# Antibody Recognition of a PD(D/E)XK Endonuclease Domain: A Case Study in Stepwise Substitution

The target is a PD(D/E)XK endonuclease domain-containing protein from Dehalococcoidia.

Target sequence: MNEPDSQQRGLAGEYYVAFCLSRLGYDIGITIGRAKVFDMMATCDTGRTINIQVKSTYHGYDWLVADKFDTSENSIVALVRLGLNPKKQPELYFLSGNCANKLITHKYQNHSPRIGRSSVQKEYMDHDFEIIERILRG

Starting antibody, heavy-chain and light-chain variable domains, each numbered sequentially: VH: EVKLEESGGGLVQPGGSMKLSCVASGFPFKNKYMNWVRQSPEKGLEWVAEINNNDYPQGTHYAESVKGRFTISRDDSKSSVYLQMNNLRPEDTGIYYCTRLRSLSFDYWGQGTLVTVSA VL: DIVLTQSPASLAVSLGQRATISCRASESVRFALKQYLNWFQQKPGQPPKLLIYSASNLASGVPARFSGSGSGTDFSLNIHPMEEDDIAMYFCQQSRSRSFTFGGGTKLEIK

A model of the two together, with the target as the first chain:
């Protein structure tokens, strides 16, 4: 049996974030395109919006990321870890772009940038939606 | 297990300055929303300031009554929050509590430190 | 700022009876599916203690005789049955706006 590829992992993560936010009452627009800047937009009845970039891993200890996230006030990074057991809830963490940038590391010189799971778990709670709430409600 | 310990209060003359400190333990401190709330007989409980993350443009917020005079700051390496209070007035007198905000509720409070502004 | 008006200012209740404290907000404290209204208990010489968050959820370790209800602008804290340990000041507090505010408090005593 083959593990999900990077496209399948990305899609699964995006749908999971959309599921979580939709059931909390937010309106979600998922972006489609070849060169998109963010994966989805969330909004609510206040008219405020957030732009969300989703990074997914299957069961690894790192998320592969770009070298810098957008640091705009309404730009959020969602880190999803799907896990091996489909009956168990994925891990989900929300970070501002600034906070996510502080966690970017390289294992070796010229290696792809990443965010380590243990670094995230140290300071962020799984399924904590407070940053989304604060931005959208104003 | 969660513990917040305030210090630095005392007697100060009007126009003076004072710095309050709060040391946190028992929870992951970095990137949490920390607040100061004060209490006096005349005004009751009054929110003073919030700090969440120094990297955020919206990282600090102040009550209108203290804006421009008070500065909240944090040192994540020491799990500490500070309140620098300048140009103090008698109406700033009260017990100052360090408190954690989680899910937009103040779920843990310190014992408080008394600030008295009097000639 | 959102003004919170508590009533009554003082309440005396017999042991075993129901105590009801009201909080009215000058504007709605609702956002999305949540009511951003919290309740606190404060005993002499102690800091406030969270009792109820988001209008109706019991904080950890709070006895089931405490309950909260309401939506929008009108909220209530109920204590039933009233016990001697419940003699305290009670405050409502809103987190809907960035300028958090508290009610003026209600003193609860045994009749």
């Amino acid at each position: 049996m083959n593990e999900p590829d990077s496209q399948q992992r990305g899609l699964a993560g995006e749908y999971y974030v959309a599921f979580c936010l939709s059931r909390l009452g937010y309106d979600i627009g998922i972006t489609i395109g070849r060169a998109k800047v963010f994966d989805m937009m969330a909004t609510c009845d206040t008219g405020r919006t957030i732009n969300i970039q989703v990074k997914s891993t299957y069961h690894g200890y790192d998320w592969l990321v770009a070298d810098k996230f957008d640091t705009s006030e309404n730009s959020i990074v969602a880190l999803v870890r799907l896990g091996l057991n489909p009956k168990k809830q994925p891990e989900l963490y929300f970070l501002s772009g600034n906070c996510a940038n502080k966690l970017i590391t390289h294992k070796y010189q010229n290696h792809s940038p990443r965010i380590g799971r243990s670094s995230v778990q140290k300071e962020y709670m799984d399924h904590d939606f407070e940053i989304i709430e604060r931005i959208l409600r104003g | 297990e969660v513990k917040l310990e305030e210090s630095g209060g005392g007697l100060v003359q009007p126009g003076g300055s004072m710095k309050l400190s709060c040391v946190a333990s028992g929870f992951p401190f970095k990137n949490k929303y920390m607040n100061w709330v004060r209490q006096s007989p005349e005004k009751g409980l009054e929110w003073v300031a919030e700090i969440n993350n120094n990297d955020y443009p919206q990282g600090t917020h102040y009550a209108e009554s203290v804006k421009g005079r008070f500065t909240i700051s944090r040192d994540d390496s020491k799990s500490s929050v500070y309140l620098q209070m300048n140009n103090l007035r008698p109406e700033d007198t009260g017990i100052y509590y360090c408190t954690r905000l989680r899910s937009l509720s103040f779920d843990y409070w310190g014992q408080g430190t008394l600030v008295t502004v009097s000639a | 700022d959102i003004v919170l008006t508590q009533s009554p200012a003082s309440l005396a209740v017999s042991l075993g009876q129901r105590a009801t404290i009201s909080c009215r907000a000058s504007e709605s404290v609702r956002f999305a599916l949540k009511q951003y209204l919290n309740w606190f208990q404060q005993k002499p010489g102690q800091p406030p203690k969270l009792l109820i968050y988001s209008a109706s959820n019991l904080a950890s370790g709070v006895p089931a005789r405490f309950s909260g209800s309401g939506s929008g602008t009108d909220f209530s804290l109920n204590i039933h049955p009233m016990e001697e340990d419940d003699i305290a000041m009670y405050f409502c507090q809103q987190s809907r706006s960035r300028s958090f505010t508290f009610g003026g408090g209600t003193k609860l005593e045994i009749k």

Every structure and every outcome described here is a model's prediction; none has been measured in an experiment.

## 1. Heavy-chain Y33D and D55T

Two heavy-chain substitutions, Y33D and D55T, are made together on the starting design, which is the first incumbent. Engagement of the target by this variant is predicted to wane, so the incumbent stays. In it, Y33 (CDR-H1) packs against target E130 and R134, while D55 (CDR-H2) forms a salt bridge with target K102 and, through its backbone, a hydrogen bond to N98. The variant's own placement is too uncertain to read new contacts. One tentative reason is charge: D33 would put a negative group near E130, although R134 is also close.

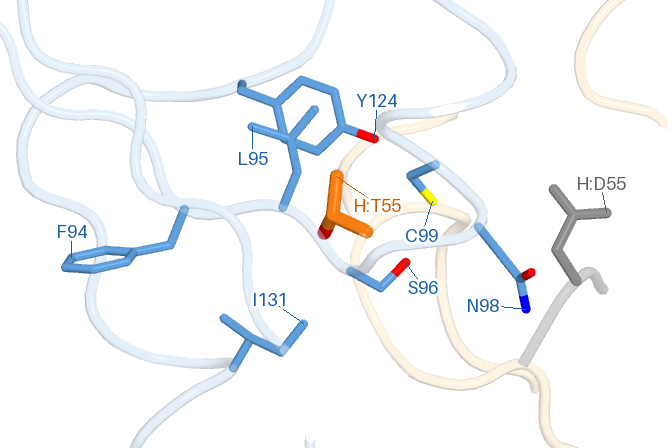
Heavy-chain D55T, old side chain gray and new one orange, laid onto the earlier design's pose beside target residues S96, N98 and C99 in blue. Only one of the repeated predictions is pictured each time, with dashes for its possible hydrogen bonds; a bond that most other predictions lack is treated as absent in the text.

## 2. Heavy-chain Y56T with light-chain K34Y and S95E

This step combines heavy-chain Y56T with light-chain K34Y and S95E. Once all three are in the sequence, affinity is predicted to be much lower, and the incumbent is kept. There, Y56 (CDR-H2) packs on target S96 and I131, K34 (CDR-L1) pairs with E133 in a salt bridge, and S95 (CDR-L3) offers a backbone hydrogen bond to R137. No reliable pose shows what replaces these contacts. A likely contributor is that tyrosine at 34 cannot supply the positive charge that faces E133.

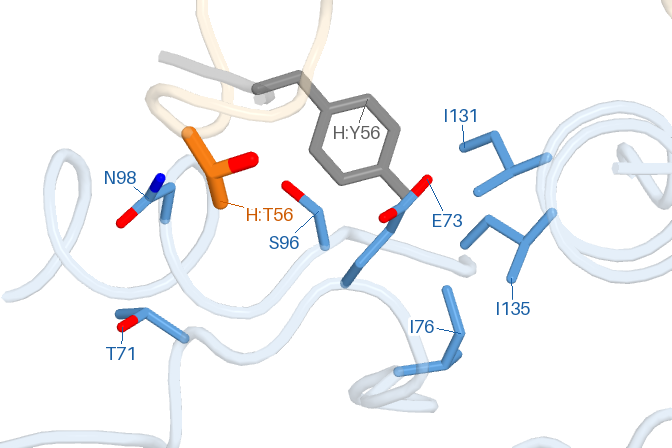
Heavy-chain Y56T near target residues S96, N98 and I131.

## 3. Heavy-chain R102I and L104S with light-chain L33I

Heavy-chain R102I and L104S, both in CDR-H3, are joined by light-chain L33I in CDR-L1. The predicted effect is favorable for binding, and all three substitutions are carried forward into a new incumbent. I102 gives up arginine's packing on target M125 and only grazes E130. S104 exchanges leucine's packing on R134 and R137 for a hydrogen bond to R137. I33 keeps the packing on L24. Elsewhere, light-chain Y36 and R96 now pack on R137, while S95 loses its backbone hydrogen bond there. The gain may reflect this regrouping around R137, but no single substitution can be credited.

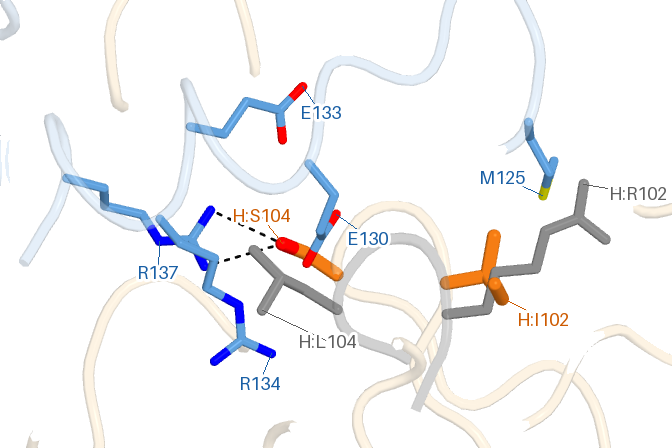
Heavy-chain L104S and R102I near target residues M125, E130, R134 and R137.

## 4. Heavy-chain S104L with light-chain R96L

Heavy-chain S104L restores the original leucine, and light-chain R96L accompanies it. The pair is predicted to make the antibody bind the target worse, so S104 and R96 remain in the incumbent. L104 replaces serine's hydrogen bond to target R137 with packing on the same residue. L96 (CDR-L3) keeps the backbone hydrogen bond to R137 but loses arginine's packing on it. Light-chain S95 regains its backbone hydrogen bond to R137, and heavy-chain D55 loses its own to N98. R96 and R137 are both positive, so simple charge repulsion would not foretell this decline, and the contacts leave it unexplained.

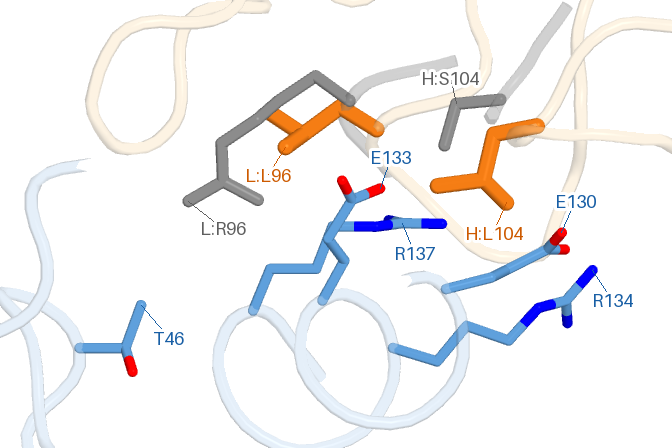
Heavy-chain S104L and light-chain R96L near target residues T46, R134 and R137.

## 5. Heavy-chain S104L with light-chain R96L and F100Y

The previous pair, heavy-chain S104L and light-chain R96L, returns with light-chain F100Y added. Engagement of the target is predicted to wane sharply, and the incumbent is unchanged. F100 (CDR-L3) has no steady contact with the target, and the variant's pose is too uncertain to show what Y100 does. Because F100Y is the only difference from step 4, the deeper predicted loss points to that substitution. The added polar hydroxyl may be unwelcome, though the contacts cannot confirm it.

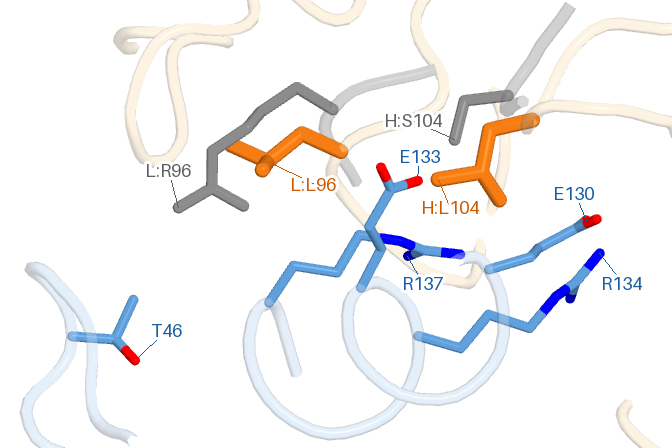
Heavy-chain S104L and light-chain R96L, as modelled with F100Y, near target residues E133, R134 and R137.

## 6. Heavy-chain P28T, L101N and S104L

Three heavy-chain substitutions come together: P28T in CDR-H1, and L101N and S104L in CDR-H3. With them in the sequence, affinity is predicted to be higher, and all three are carried forward. T28 loses proline's faint touch on target K122 and E123. N101 forms a hydrogen bond to R134, where L101 had only grazed E130 and R134. L104 packs on E133, R134 and R137. The side chains of light-chain R96 and R98 gain hydrogen bonds to the backbone of R137 and G138, while heavy-chain D55 loses its contacts with N98 and K102, and light-chain Y36 its packing on R137. Asparagine's polarity plausibly suits R134 better than leucine does, but the set cannot be separated.

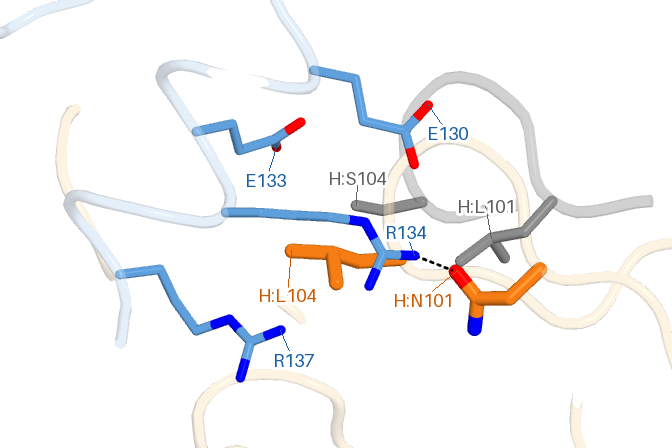
Heavy-chain S104L and L101N near target residues E130, E133, R134 and R137.

## 7. Heavy-chain E50W and L104Q with light-chain A32W

Heavy-chain E50W and L104Q are combined with light-chain A32W. The predicted effect is strongly unfavorable for binding, and the incumbent stands. Its E50 (CDR-H2) forms a salt bridge with target R134, L104 packs on E133, R134 and R137, and the small A32 (CDR-L1) packs on G25 and Y26. The new arrangement cannot be trusted in detail. Loss of the negative charge opposite R134 is a reasonable suspect, but the three substitutions are not isolated.

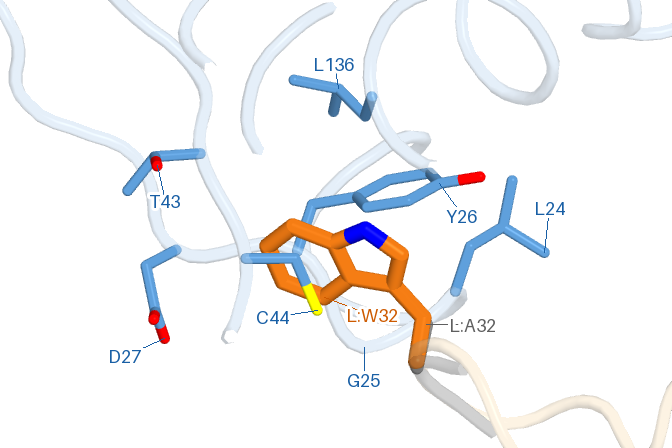
Light-chain A32W, laid onto the earlier design's pose, near target residues G25, Y26 and C44.

## 8. Heavy-chain N54K and I102R

Heavy-chain N54K in CDR-H2 is paired with I102R, which restores the original arginine in CDR-H3. The two are predicted to make the antibody bind the target better, and both are carried forward. N54 had only brushed target K102; K54 makes no steady contact. R102 touches M125 and E130 lightly, where I102 had grazed E130 alone. Light-chain R96 loses its side-chain hydrogen bond to the backbone of R137. These contacts do not explain the improvement.

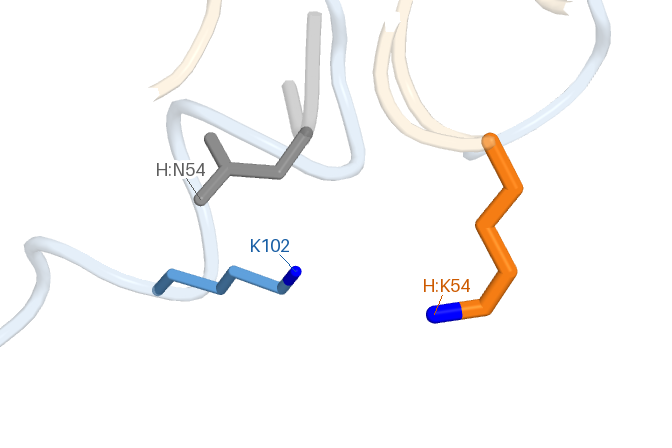
Heavy-chain N54K near target residue K102, with the old binder laid onto the new pose.

## 9. Heavy-chain Y33F and L104P with light-chain R30L

Heavy-chain Y33F and L104P are tested with light-chain R30L. Engagement of the target is predicted to wane greatly, leaving the incumbent in place. F33 still packs on target R134. P104, however, has no steady contact, whereas L104 packs on E133, R134 and R137. L30 (CDR-L1) loses arginine's light touch on D45, and light-chain I33 loses its backbone hydrogen bond with L24. Heavy-chain N101 and S103 gain contacts with R134, E130 and E133, evidently without compensating. Lost hydrophobic packing at 104 is the likeliest visible cause.

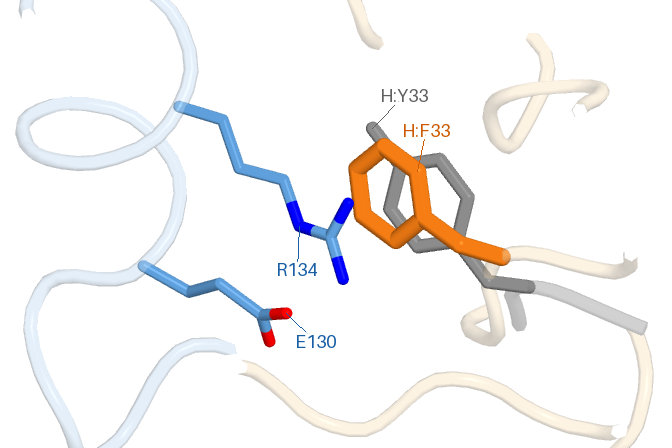
Heavy-chain Y33F near target residues E130 and R134.

## 10. Light-chain F31L and F100W

Two light-chain substitutions, F31L in CDR-L1 and F100W in CDR-L3, are made together. With both present, affinity is predicted to be lower, so neither is kept. F31 packs across target Y26, C44, T46, L136 and R137; L31 retains only C44 and T46. W100 gains packing on R137, which F100 had barely met. Light-chain Y36 also packs on R137, and R96 adds a backbone hydrogen bond to it. The smaller, non-aromatic leucine probably covers too little of the surface that phenylalanine fills.

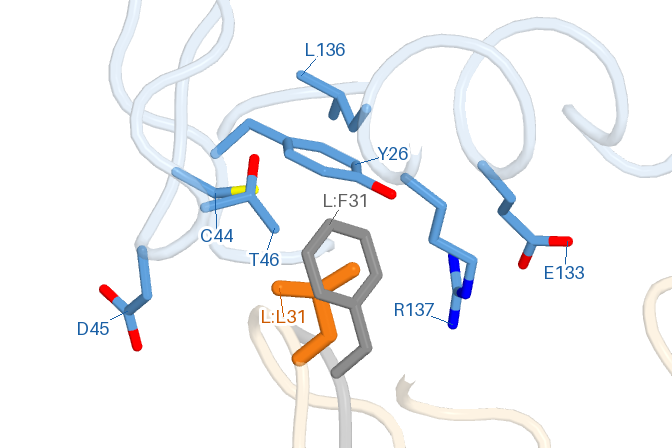
Light-chain F31L near target residues Y26, C44, T46, L136 and R137.

## 11. Heavy-chain Y33W and S103H with light-chain R96Y

Heavy-chain Y33W and S103H are joined by light-chain R96Y. The predicted effect is markedly unfavorable for binding, and the incumbent persists. Yet the contacts multiply. W33 packs on target E130 as well as R134. H103 (CDR-H3) keeps the backbone hydrogen bond to E130 and adds a hydrogen bond to D128 and packing on both residues. Y96 gains a backbone hydrogen bond to R137, and heavy-chain K32 a salt bridge with D126. Nothing in this list explains the loss: more contacts need not mean better predicted binding.

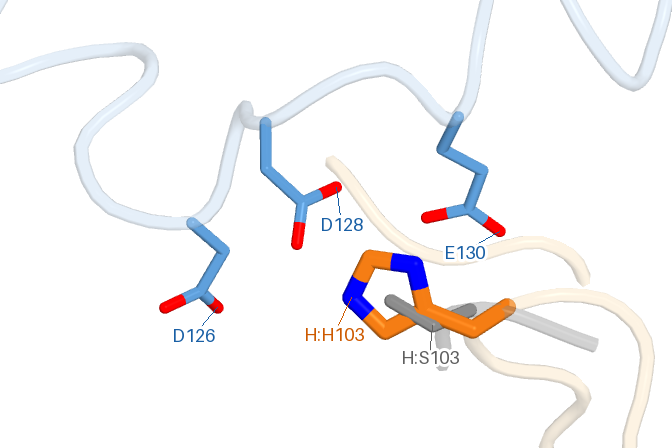
Heavy-chain S103H near target residues D126, D128 and E130.

## 12. Light-chain A32E and R98L

This step pairs light-chain A32E in CDR-L1 with R98L in CDR-L3. Together they are predicted to make the antibody bind the target far worse, and the incumbent is retained. E32 packs on target Y26, C44 and D45 and hydrogen-bonds to the backbone of D45, but its negative charge sits close to that of D45. L98 loses arginine's light touch on R137 and G138. Light-chain F31 no longer packs on T46, and I33 loses its backbone hydrogen bond with L24. Charge repulsion at D45 is a plausible reason, outweighing small gains by heavy-chain P57 and light-chain R96.

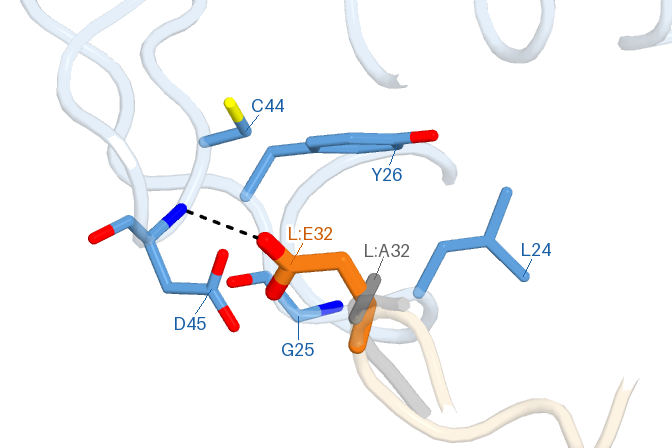
Light-chain A32E near target residues Y26, C44 and D45.

## 13. Light-chain R30Y, F31N and K34H

Three substitutions fall in CDR-L1 of the light chain: R30Y, F31N and K34H. Engagement of the target is predicted to wane severely, and the incumbent is untouched. Y30 loses the slight contact with target D45. N31 merely grazes Y26 and R137, where F31 packs on five residues. H34 skims L24 and E133 without lysine's salt bridge to E133. A32 also loses its packing on Y26, and I33 its backbone hydrogen bond with L24. The small, polar asparagine is probably a poor substitute for an aromatic ring here, though the three effects are not separated.

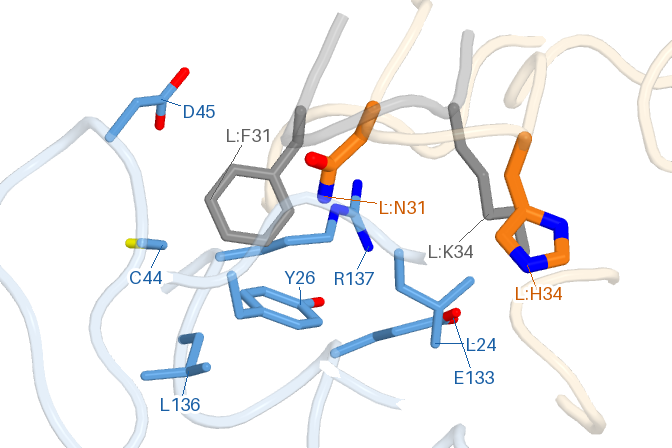
Light-chain F31N and K34H near target residues L24, Y26, C44, E133 and R137.

## 14. Heavy-chain Y33V and Y56S

Heavy-chain Y33V in CDR-H1 and Y56S in CDR-H2 are made together. With both in place, affinity is predicted to be much lower, and the incumbent remains. V33 still packs on target R134, and neither Y56 nor S56 makes steady contact. Heavy-chain D55 and P57 even gain packing on K102 and E73. Valine lacks tyrosine's aromatic ring, which may matter, but the contacts do not account for so large a drop.

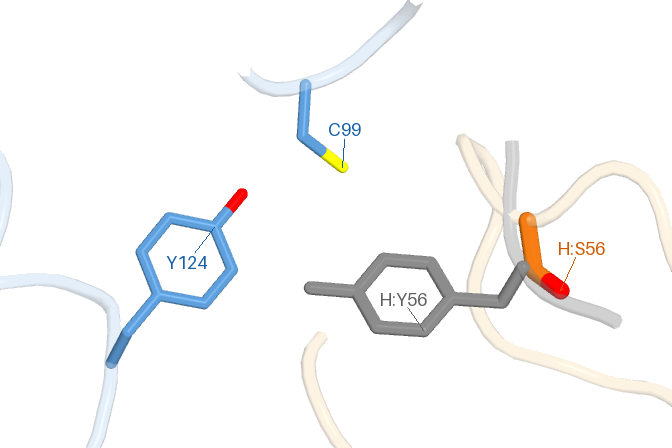
Heavy-chain Y56S near target residues C99 and Y124.

## The Resulting Design

The overall best is the design formed at step 8, predicted to bind far better than the starting antibody. It differs by heavy-chain P28T, N54K and L101N and light-chain L33I.

Final antibody: VH: EVKLEESGGGLVQPGGSMKLSCVASGFTFKNKYMNWVRQSPEKGLEWVAEINNKDYPQGTHYAESVKGRFTISRDDSKSSVYLQMNNLRPEDTGIYYCTRNRSLSFDYWGQGTLVTVSA VL: DIVLTQSPASLAVSLGQRATISCRASESVRFAIKQYLNWFQQKPGQPPKLLIYSASNLASGVPARFSGSGSGTDFSLNIHPMEEDDIAMYFCQQSRSRSFTFGGGTKLEIK

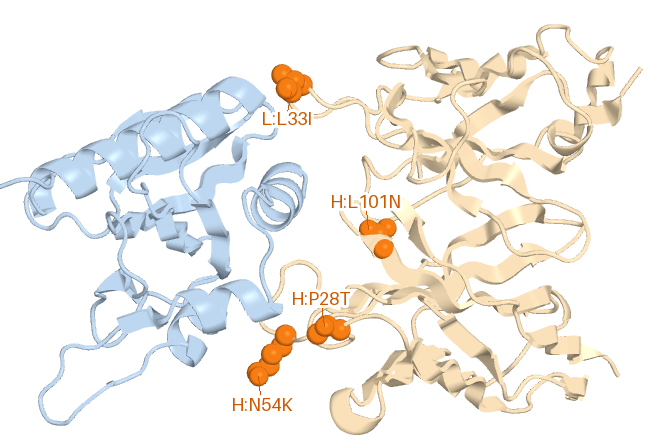
The whole final complex, target pale blue and antibody pale orange, with the side chains that differ from the start shown as orange spheres.

## What This Target Wants from a Binder

The predictions favor an antibody that answers the target's charged helix residues with matched partners. Heavy-chain E50 and light-chain K34 supply opposite charges to R134 and E133, and every set that replaces either is predicted to do worse. Heavy-chain N101 adds a polar contact to R134.

Between these charges, hydrophobic and aromatic side chains carry the packing. Light-chain F31 favors a large aromatic ring; leucine and asparagine both appear in losing sets. Light-chain position 32 favors small alanine over tryptophan or glutamate, and position 33 accepts leucine or isoleucine against L24. At heavy-chain 104, leucine belongs to the best design, while glutamine and proline fall in poor sets; serine appears in one improved set, so the preference is not absolute. Heavy-chain Y33 is best left alone, since aspartate, phenylalanine, tryptophan and valine all accompany losses, though never in isolation.

What to avoid is negative charge near D45, loss of the charges facing R134 and E133, and changes at light-chain R96 or F100, whose replacements all sit in losing sets for reasons the contacts do not settle.